# Editing a minibinder against a Pseudoduganella DUF6968 protein

The target was a DUF6968 domain-containing protein from Pseudoduganella.

Target sequence: MGTPIVSRDCQVQAPEGPAFFTRVGVQQPVQKDGKWWECKLSLPGILEDDRVAFGVDEWDALQAGMQLVWIELDHKAKTGWQFSWWNGETTDVDQLLPQWGRELRPC

Starting binder sequence: SDPRVKFYAKLLLKLLKEYGIPEKLSQELVNALIEKKASARKVRHVFLYFQVLAGEKVSKEEMKREVREAIRIVRAQ

The two are predicted to dock like this:
């Protein structure tokens, strides 16, 4: 698991588990085969492996990575995970990661 | 046209094919996105959404259900 270049501290709690602090973010995009770009996530304690977003260039891959963080956390929220700001104030994924994940969300 | 649209549409079709989703159903989703002139950001979100579900190893039946729901949502916009 690599070091994120952009991250956000938060508290998370799995269903029926203890709350814990983590830092969610994205790692530096890297070019694959001289063609597309990949952006690995960093979601310690939430997912055991780094998920990967894809882009046509470095900029696109970074944006895709931040969007993928939102989608991964939104999926966890739907299964019962809860999220709080680093100071413990309860929040939701939209407030934690605004403007990255509204395209398919049910109203 | 925005080159990201084709890029993510191709990734979406490949992902769903590898998951065993009938091509006709997968193409219906892409067609809905094209019909509604979905932005590159929207097409990317759809692909990433299914990438998350694939990473969670949901059943093929659940994935098909999700594809049908995505078509409904896209068409309702």
């Amino acid at each position: 698991m690599g070091t994120p270049i952009v991250s956000r501290d938060c508290q998370v709690q799995a269903p029926e588990g203890p709350a814990f602090f983590t830092r969610v973010g994205v790692q530096q995009p890297v070019q694959k085969d001289g063609k597309w770009w990949e952006c690995k996530l960093s979601l310690p304690g939430i997912l055991e492996d780094d998920r990967v977003a894809f882009g046509v260039d470095e900029w696109d891959a970074l944006q895709a990575g931040m969007q993928l963080v939102w989608i991964e956390l939104d999926h966890k929220a739907k299964t019962g995970w809860q999220f709080s700001w680093w100071n413990g104030e309860t929040t939701d994924v939209d407030q934690l990661l605004p403007q990255w994940g509204r395209e398919l969300r049910p109203c | 046209s925005d080159p990201r649209v084709k890029f993510y549409a191709k990734l979406l079709l490949k992902l769903l094919k590898e998951y065993g989703i009938p091509e006709k159903l997968s193409q219906e989703l892409v067609n809905a996105l094209i019909e509604k002139k979905a932005s590159a950001r929207k097409v990317r979100h759809v692909f990433l959404y299914f990438q998350v579900l694939a990473g969670e190893k949901v059943s093929k039946e659940e994935m098909k259900r999700e594809v049908r729901e995505a078509i409904r949502i896209v068409r309702a916009q």

All structures and binding effects described here were predicted by computation, and none was measured.

## The target's Arg51 edge and Phe54 surface

The first variant, E56F, ranked far lower than the starting design, which served as the baseline. On binder helix 3, Glu56 had formed a salt bridge with target Arg51 and rested against target His75, though it also sat near the like charge of target Glu72. Phenylalanine lay against target His75 and Lys76 but could not pair with the arginine. The salt bridge was apparently worth more than the ring's packing or any relief from repulsion.

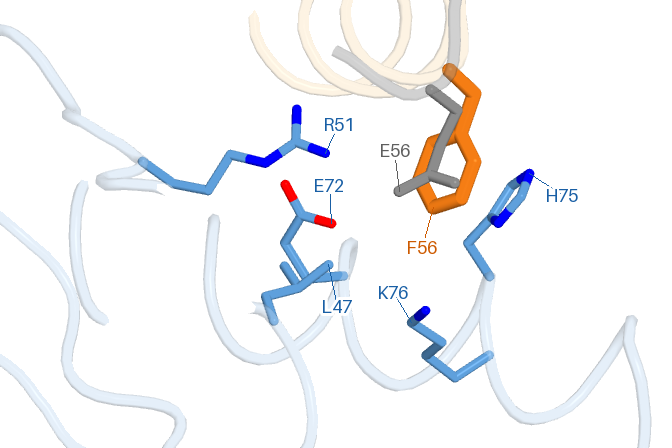
E56F beside target Arg51, Glu72, His75 and Lys76, with the old side chain in gray, the new one in orange and target residues in blue. Dashes in these pictures mark polar contacts in a single prediction; the text goes by what most predictions agree on, which may be fewer bonds.

With F7L/K42G, predicted binding was reduced. Phe7, on binder helix 1, had spread across target Trp36, Phe54, Gly55 and Val56, whereas leucine reached only Gly55 and Val56. On helix 3, glycine gave up the hydrogen bond from Lys42 to the backbone of target Glu103, and binder Tyr8 and His45 also lost some packing. Either edit could have been responsible, through lost contacts or glycine's tendency to loosen a helix.

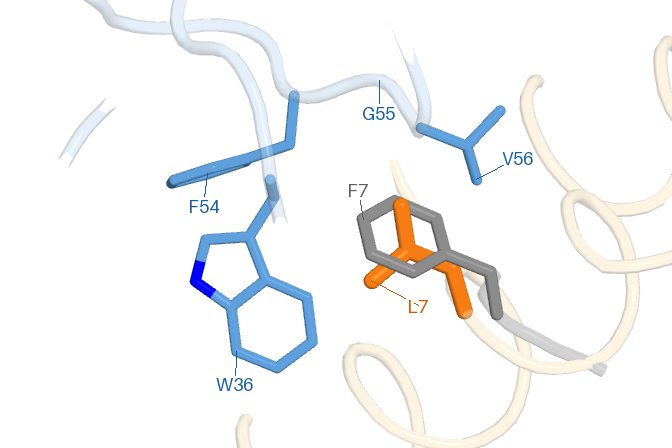
F7L with target Trp36, Phe54, Gly55 and Val56.

The modelled interface deteriorated sharply with R44H/F47L, both on helix 3. Binder Arg44 had made a salt bridge to target Asp60 and a hydrogen bond to target Gln67. The shorter, mostly neutral histidine made neither, although it bonded to the backbone of target Phe54. Leu47 did not keep the contact that binder Phe47 had with Phe54, and some helix 1 contacts went too. Losing the charge pair was a plausible cause, but the edits were not separated.

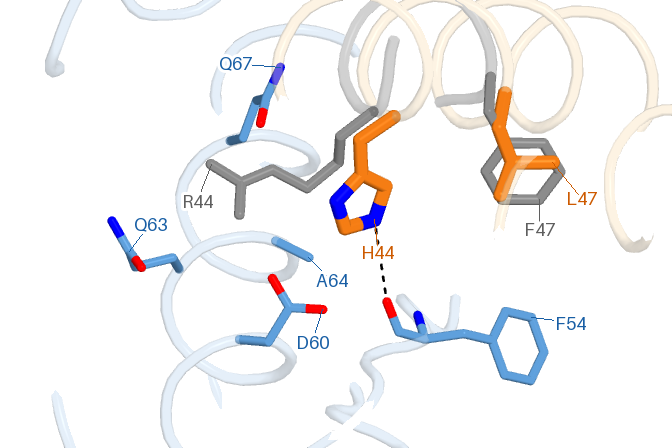
R44H/F47L with target Phe54, Asp60, Ala64 and Gln67.

## The target's helix and its charged flanks

L48F/I73V ranked far below the baseline. Binder Leu48 had sat in the middle of the interface among target Ala64, Gln67, Leu68 and Ile71, while Ile73, on binder helix 4, only grazed target Leu104. The variant could not be placed reliably on the target, so there were no new contacts to interpret. Crowding by the larger ring at position 48 remained a guess.

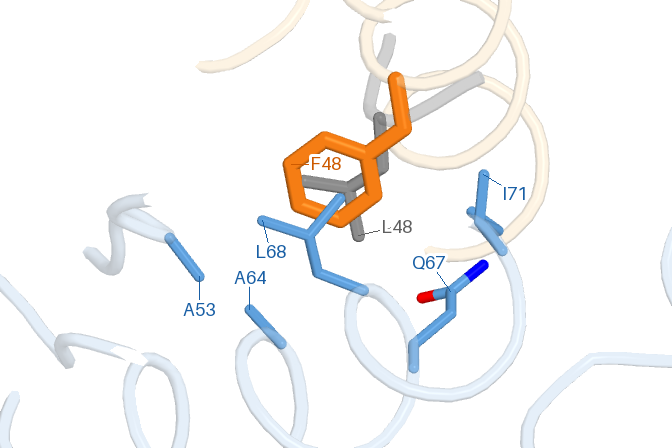
L48F with target Ala64, Gln67, Leu68 and Ile71.

The charge reversal E56K weakened the modelled interaction. Lysine might have suited target Glu72, but it formed no salt bridge there, lost the one to target Arg51 and only brushed target His75. Binder Tyr49 also came away from target Leu104. Together with E56F, this suggested that pairing with Arg51 was the main job of position 56.

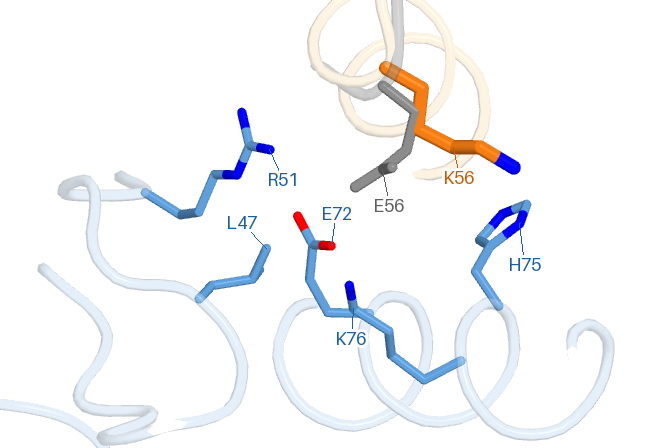
E56K near target Arg51, Glu72 and His75.

R4Y, near the start of helix 1, was predicted to be severely damaging. Tyrosine kept the arginine's packing against target Val56 and Asp60 and added a hydrogen bond to target Asp57. However, the salt bridge to Asp60 was gone, as was the contact between binder His45 and target Gly101. A neutral hydroxyl seemed a poor substitute for a positive charge on this acidic patch.

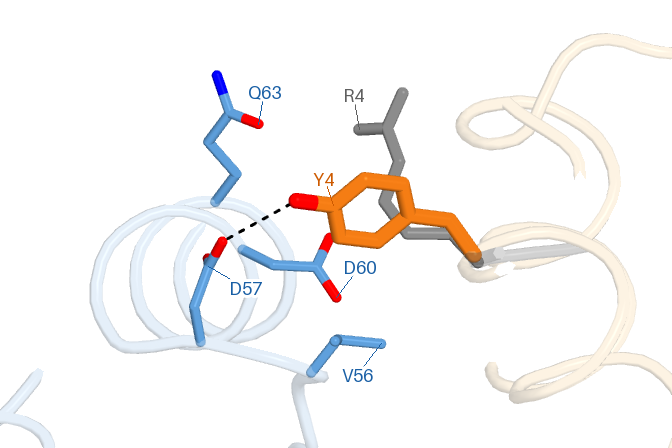
R4Y with target Val56, Asp57 and Asp60.

## Along binder helix 3

Predicted binding was essentially unchanged by F47Y/V74L, and the edits were not kept. Tyr47 made lighter contact with target Phe54 than the phenylalanine had, and binder position 74, on helix 4, had no lasting contact with the target before or after. Close packing from position 47 therefore looked dispensable, at least in this pairing.

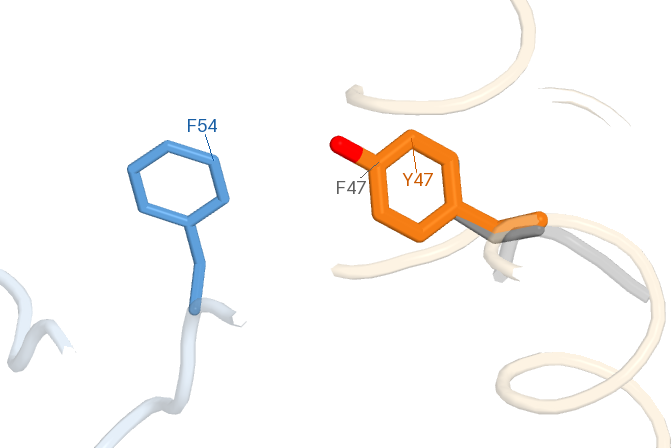
F47Y next to target Phe54.

Q51F/V52R ranked lower. Binder Gln51 had hydrogen-bonded to the backbone of the target's Val52, and phenylalanine exchanged that bond for packing against target Phe54. At the binder's own position 52, arginine kept the valine's contacts with target Ile71, Glu72 and His75 and added a hydrogen bond to His75. Elsewhere, binder Arg44 gained a bond to target Gln63, and binder Val46 left target Leu104. The lost backbone bond or the added bulk at either position may have outweighed the gains.

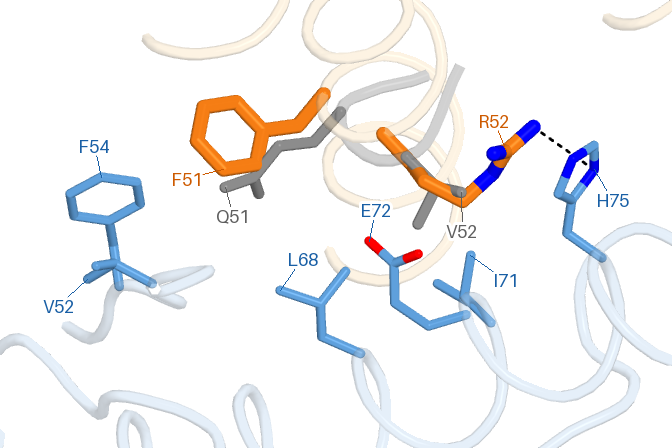
Q51F/V52R with target Val52, Phe54, Ile71, Glu72 and His75.

The modelled interaction got weaker with P3D/Q51R. The binder's new Arg51 preserved the backbone bond to target Val52 and also leaned on target Phe54, while Asp3 lost only the proline's glancing contact with target Val56. These contacts did not explain the result.

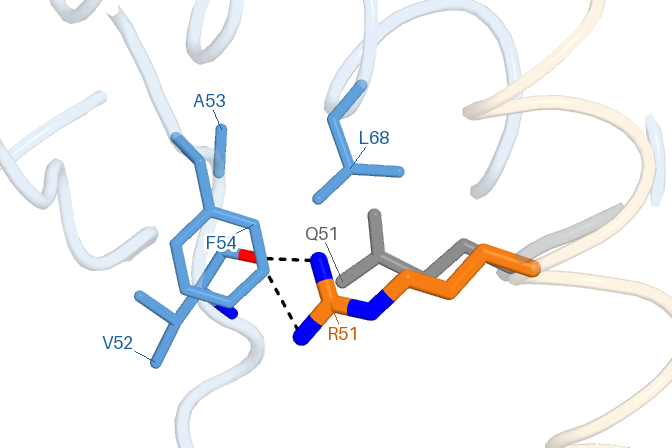
Q51R with target Val52, Ala53 and Phe54.

K42R was predicted to be tolerated, ranking about level with the baseline, which stayed as it was. Binder Lys42 had lain against target Glu103 and bonded to its backbone, whereas arginine merely skimmed target Leu104 and Arg105. Binder His45 and Val46 also lost packing on this stretch. The contacts with Glu103 that disappeared here seemed to contribute little.

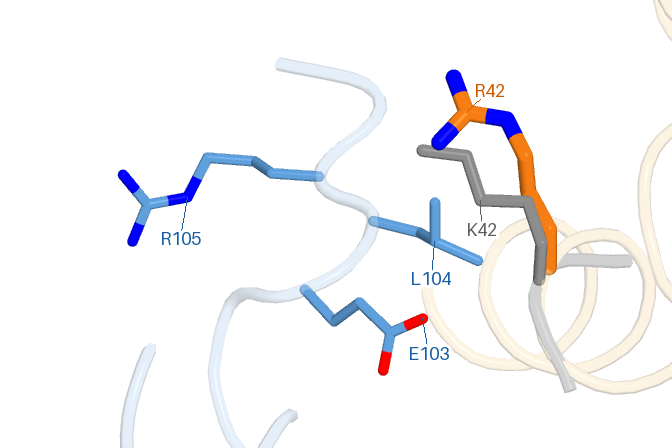
K42R beside target Glu103, Leu104 and Arg105.

## Binder helix 1 and the middle of the interface

F7I/L48F greatly reduced predicted binding. Ile7 retained only a faint touch on target Val56, and its binder neighbor Tyr8 lost its packing on target Phe54 and Asp60 and its hydrogen bond to Asp60. Phe48 kept the leucine's partners and reached target Ala53 as well, while the backbone of binder Arg41 gained a bond to target Gln67. The visible losses lay on helix 1, but they could have come from the missing ring at position 7 or from a bulkier residue 48 shifting the binder.

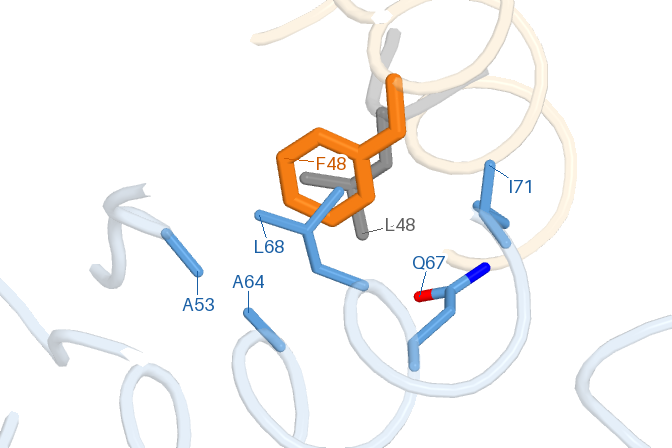
L48F among target Ala53, Ala64, Gln67, Leu68 and Ile71.

L11I ranked below the baseline. Leu11, on binder helix 1, had packed against target Phe54, and isoleucine scarcely reached it. The two side chains have the same size and similar hydrophobicity, so shape was the likely cause: branching closer to the backbone left less bulk out where the target's ring lay.

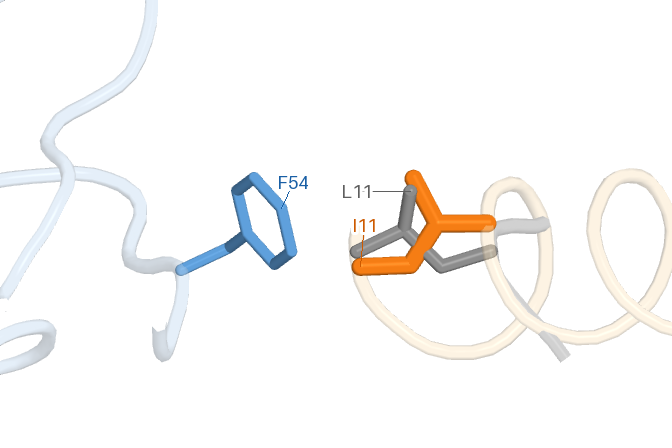
L11I next to target Phe54.

With Y8K, the modelled interface deteriorated. Binder Tyr8 had packed against target Phe54 and Asp60 while hydrogen-bonding to Asp60 and to the Phe54 backbone. Lysine kept the backbone bond and formed a salt bridge with Asp60, but the packing vanished, along with contacts from binder Arg4 to target Val56 and binder Val46 to target Leu104. Another charge pair apparently could not replace a ring that both covered the surface and positioned a polar group.

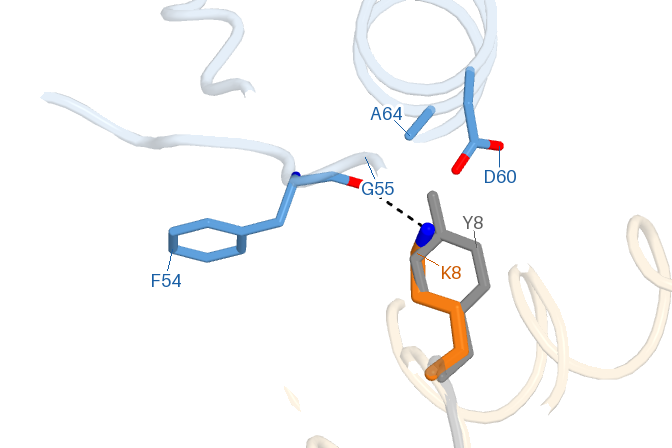
Y8K with target Phe54, Gly55 and Asp60.

F7Q was predicted to be damaging. Glutamine held on to target Val56 but left target Trp36, Phe54 and Gly55. On helix 3, binder Lys42 gained packing while His45 and Val46 lost some. As a lone edit, this gave direct evidence that Phe7 mattered, probably because its broad, flat face suited the target's aromatic residues and the exposed backbone at Gly55.

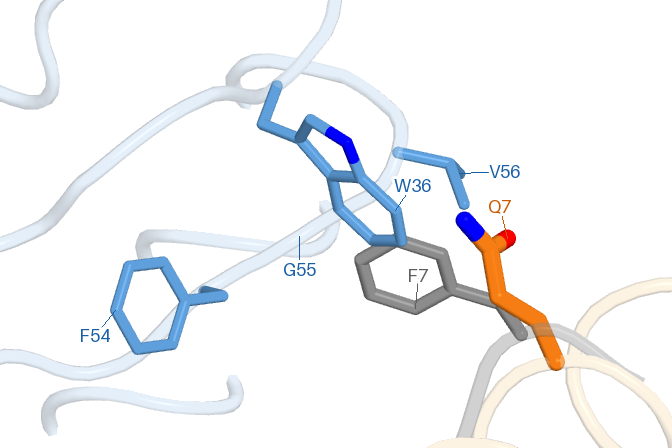
F7Q with target Trp36, Phe54, Gly55 and Val56.

L48Q improved predicted binding and became the new baseline. Glutamine still packed against target Leu68 and Ile71, as leucine had, and its amide added hydrogen bonds to target Gln67 and the backbone of target Ala64. In exchange, binder His45 let go of Gln67, and binder Arg44 of target Gln63. This hydrophobic-looking site thus offered polar partners, and a slim, flexible side chain seemed able to use them without the bulk of phenylalanine.

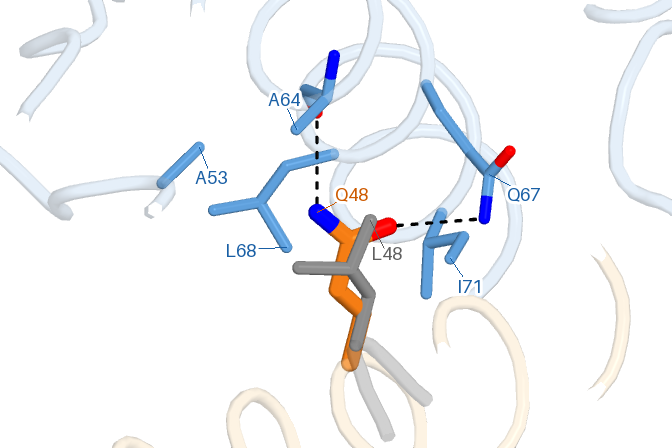
L48Q among target Ala64, Gln67, Leu68 and Ile71.

## The target's Trp36 patch and C-terminal tail

Made on the baseline carrying Gln48, F7I/R41Y ranked far lower. Ile7 again kept only a trace of contact with target Val56. On helix 3, Tyr41 gave up the arginine's salt bridge to target Glu103 for marginal contact with target Gln63 and Gln67. Binder Arg4, Tyr8 and His45 lost packing as well. Both edits removed interactions, so the separate value of Arg41 remained uncertain.

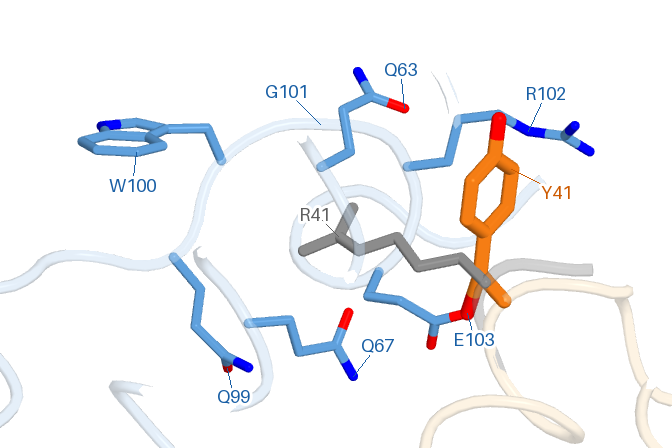
R41Y with target Gln63, Gln67, Gln99 and Glu103.

F7N/I73V gave a weaker modelled interaction. Like glutamine before it, asparagine at position 7 packed only against target Val56, and binder Arg4 lost its salt bridge to target Asp60. Binder Val73 picked up target Pro106, and binder Arg44 regained target Gln63. Those gains probably fell short of the losses on helix 1.

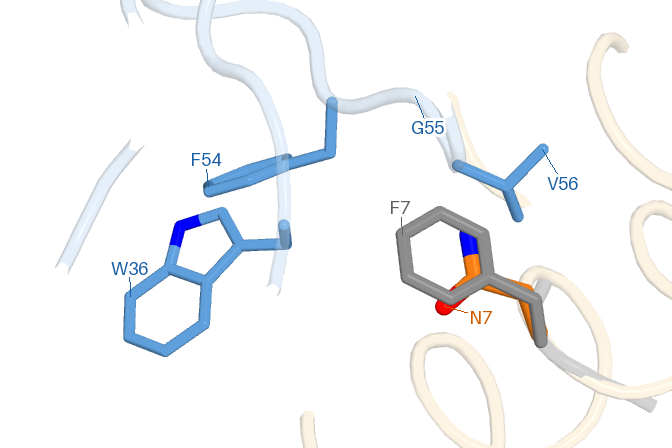
F7N with target Trp36, Phe54, Gly55 and Val56.

The modelled interaction got stronger with K42R/F50M, and both edits were carried into the baseline. In the Gln48 design, binder Lys42 had only light contact with target Leu104. Arginine packed against that leucine and hydrogen-bonded to the backbones of target Leu104 and Pro106, a task well suited to its guanidinium group. Binder position 50 made no persistent target contact as either residue. Since K42R alone had been neutral in the starting design, the gain may have depended on Gln48, on an indirect effect of Met50, or on both.

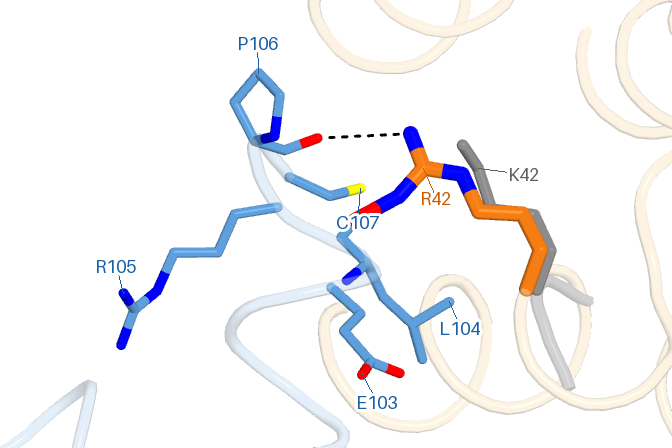
K42R beside target Glu103, Leu104, Arg105, Pro106 and Cys107.

Against this baseline, H45I/Y49N reduced predicted binding. On helix 3, binder His45 had touched both the target's helix, at Ile71, and its tail, at Leu104 and Cys107, and binder Tyr49 had also rested on Cys107. Isoleucine packed against target Gln67 and Leu104, while the small Asn49 hardly reached target Ile71 and Arg105. Neither held Cys107, so a looser grip on the tail was a reasonable explanation, though it could not be assigned to one edit.

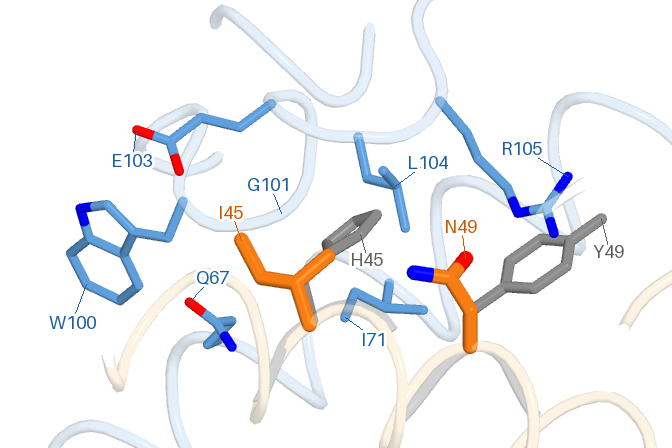
H45I/Y49N with target Gln67, Ile71, Leu104 and Arg105.

## The interface as a whole

The best design was K42R/L48Q/F50M, which ranked far higher than the start and had a confidently predicted interface.

Final binder sequence: SDPRVKFYAKLLLKLLKEYGIPEKLSQELVNALIEKKASARRVRHVFQYMQVLAGEKVSKEEMKREVREAIRIVRAQ

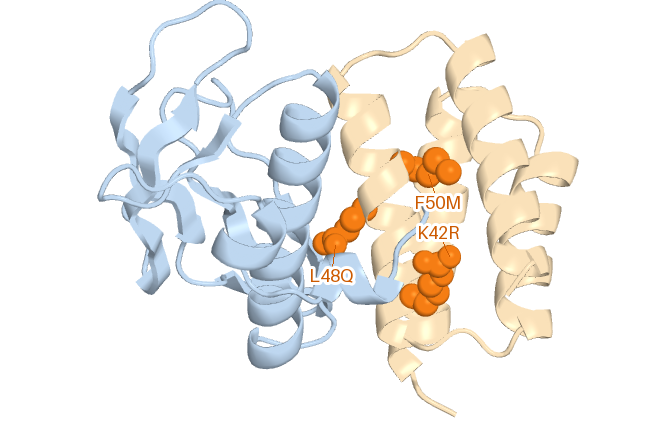
The final complex, with the target in pale blue, the binder in pale orange and the side chains changed by K42R/L48Q/F50M as orange spheres.

The predictions favored a binder that covered the target's Trp36 and Phe54 to Val56 surface with well-shaped nonpolar groups: phenylalanine at binder position 7, tyrosine at 8 and leucine at 11. They also favored matching the target's charges, with binder Arg4 and Arg44 on target Asp60, binder Glu56 on target Arg51, and binder Arg41 on target Glu103. The evidence was firmest for positions 4, 7, 8, 11 and 56, each of which was edited alone.

In the middle of the interface, the preferred residue at binder position 48 was glutamine, which could both pack and hydrogen-bond against the target's helix, with binder Gln51 and Val52 retained nearby. At the target's tail, the predictions favored the rings of binder His45 and Tyr49, and an arginine at 42 when accompanied by Gln48 and Met50.

The changes to avoid, by these predictions, were removing the rings at binder positions 7 and 8, moving the branch point at 11, and trading the salt bridges at 4 or 56 for other contacts. Larger residues at 48, 51 and 52 also appeared only in lower-ranked variants, although always alongside another edit.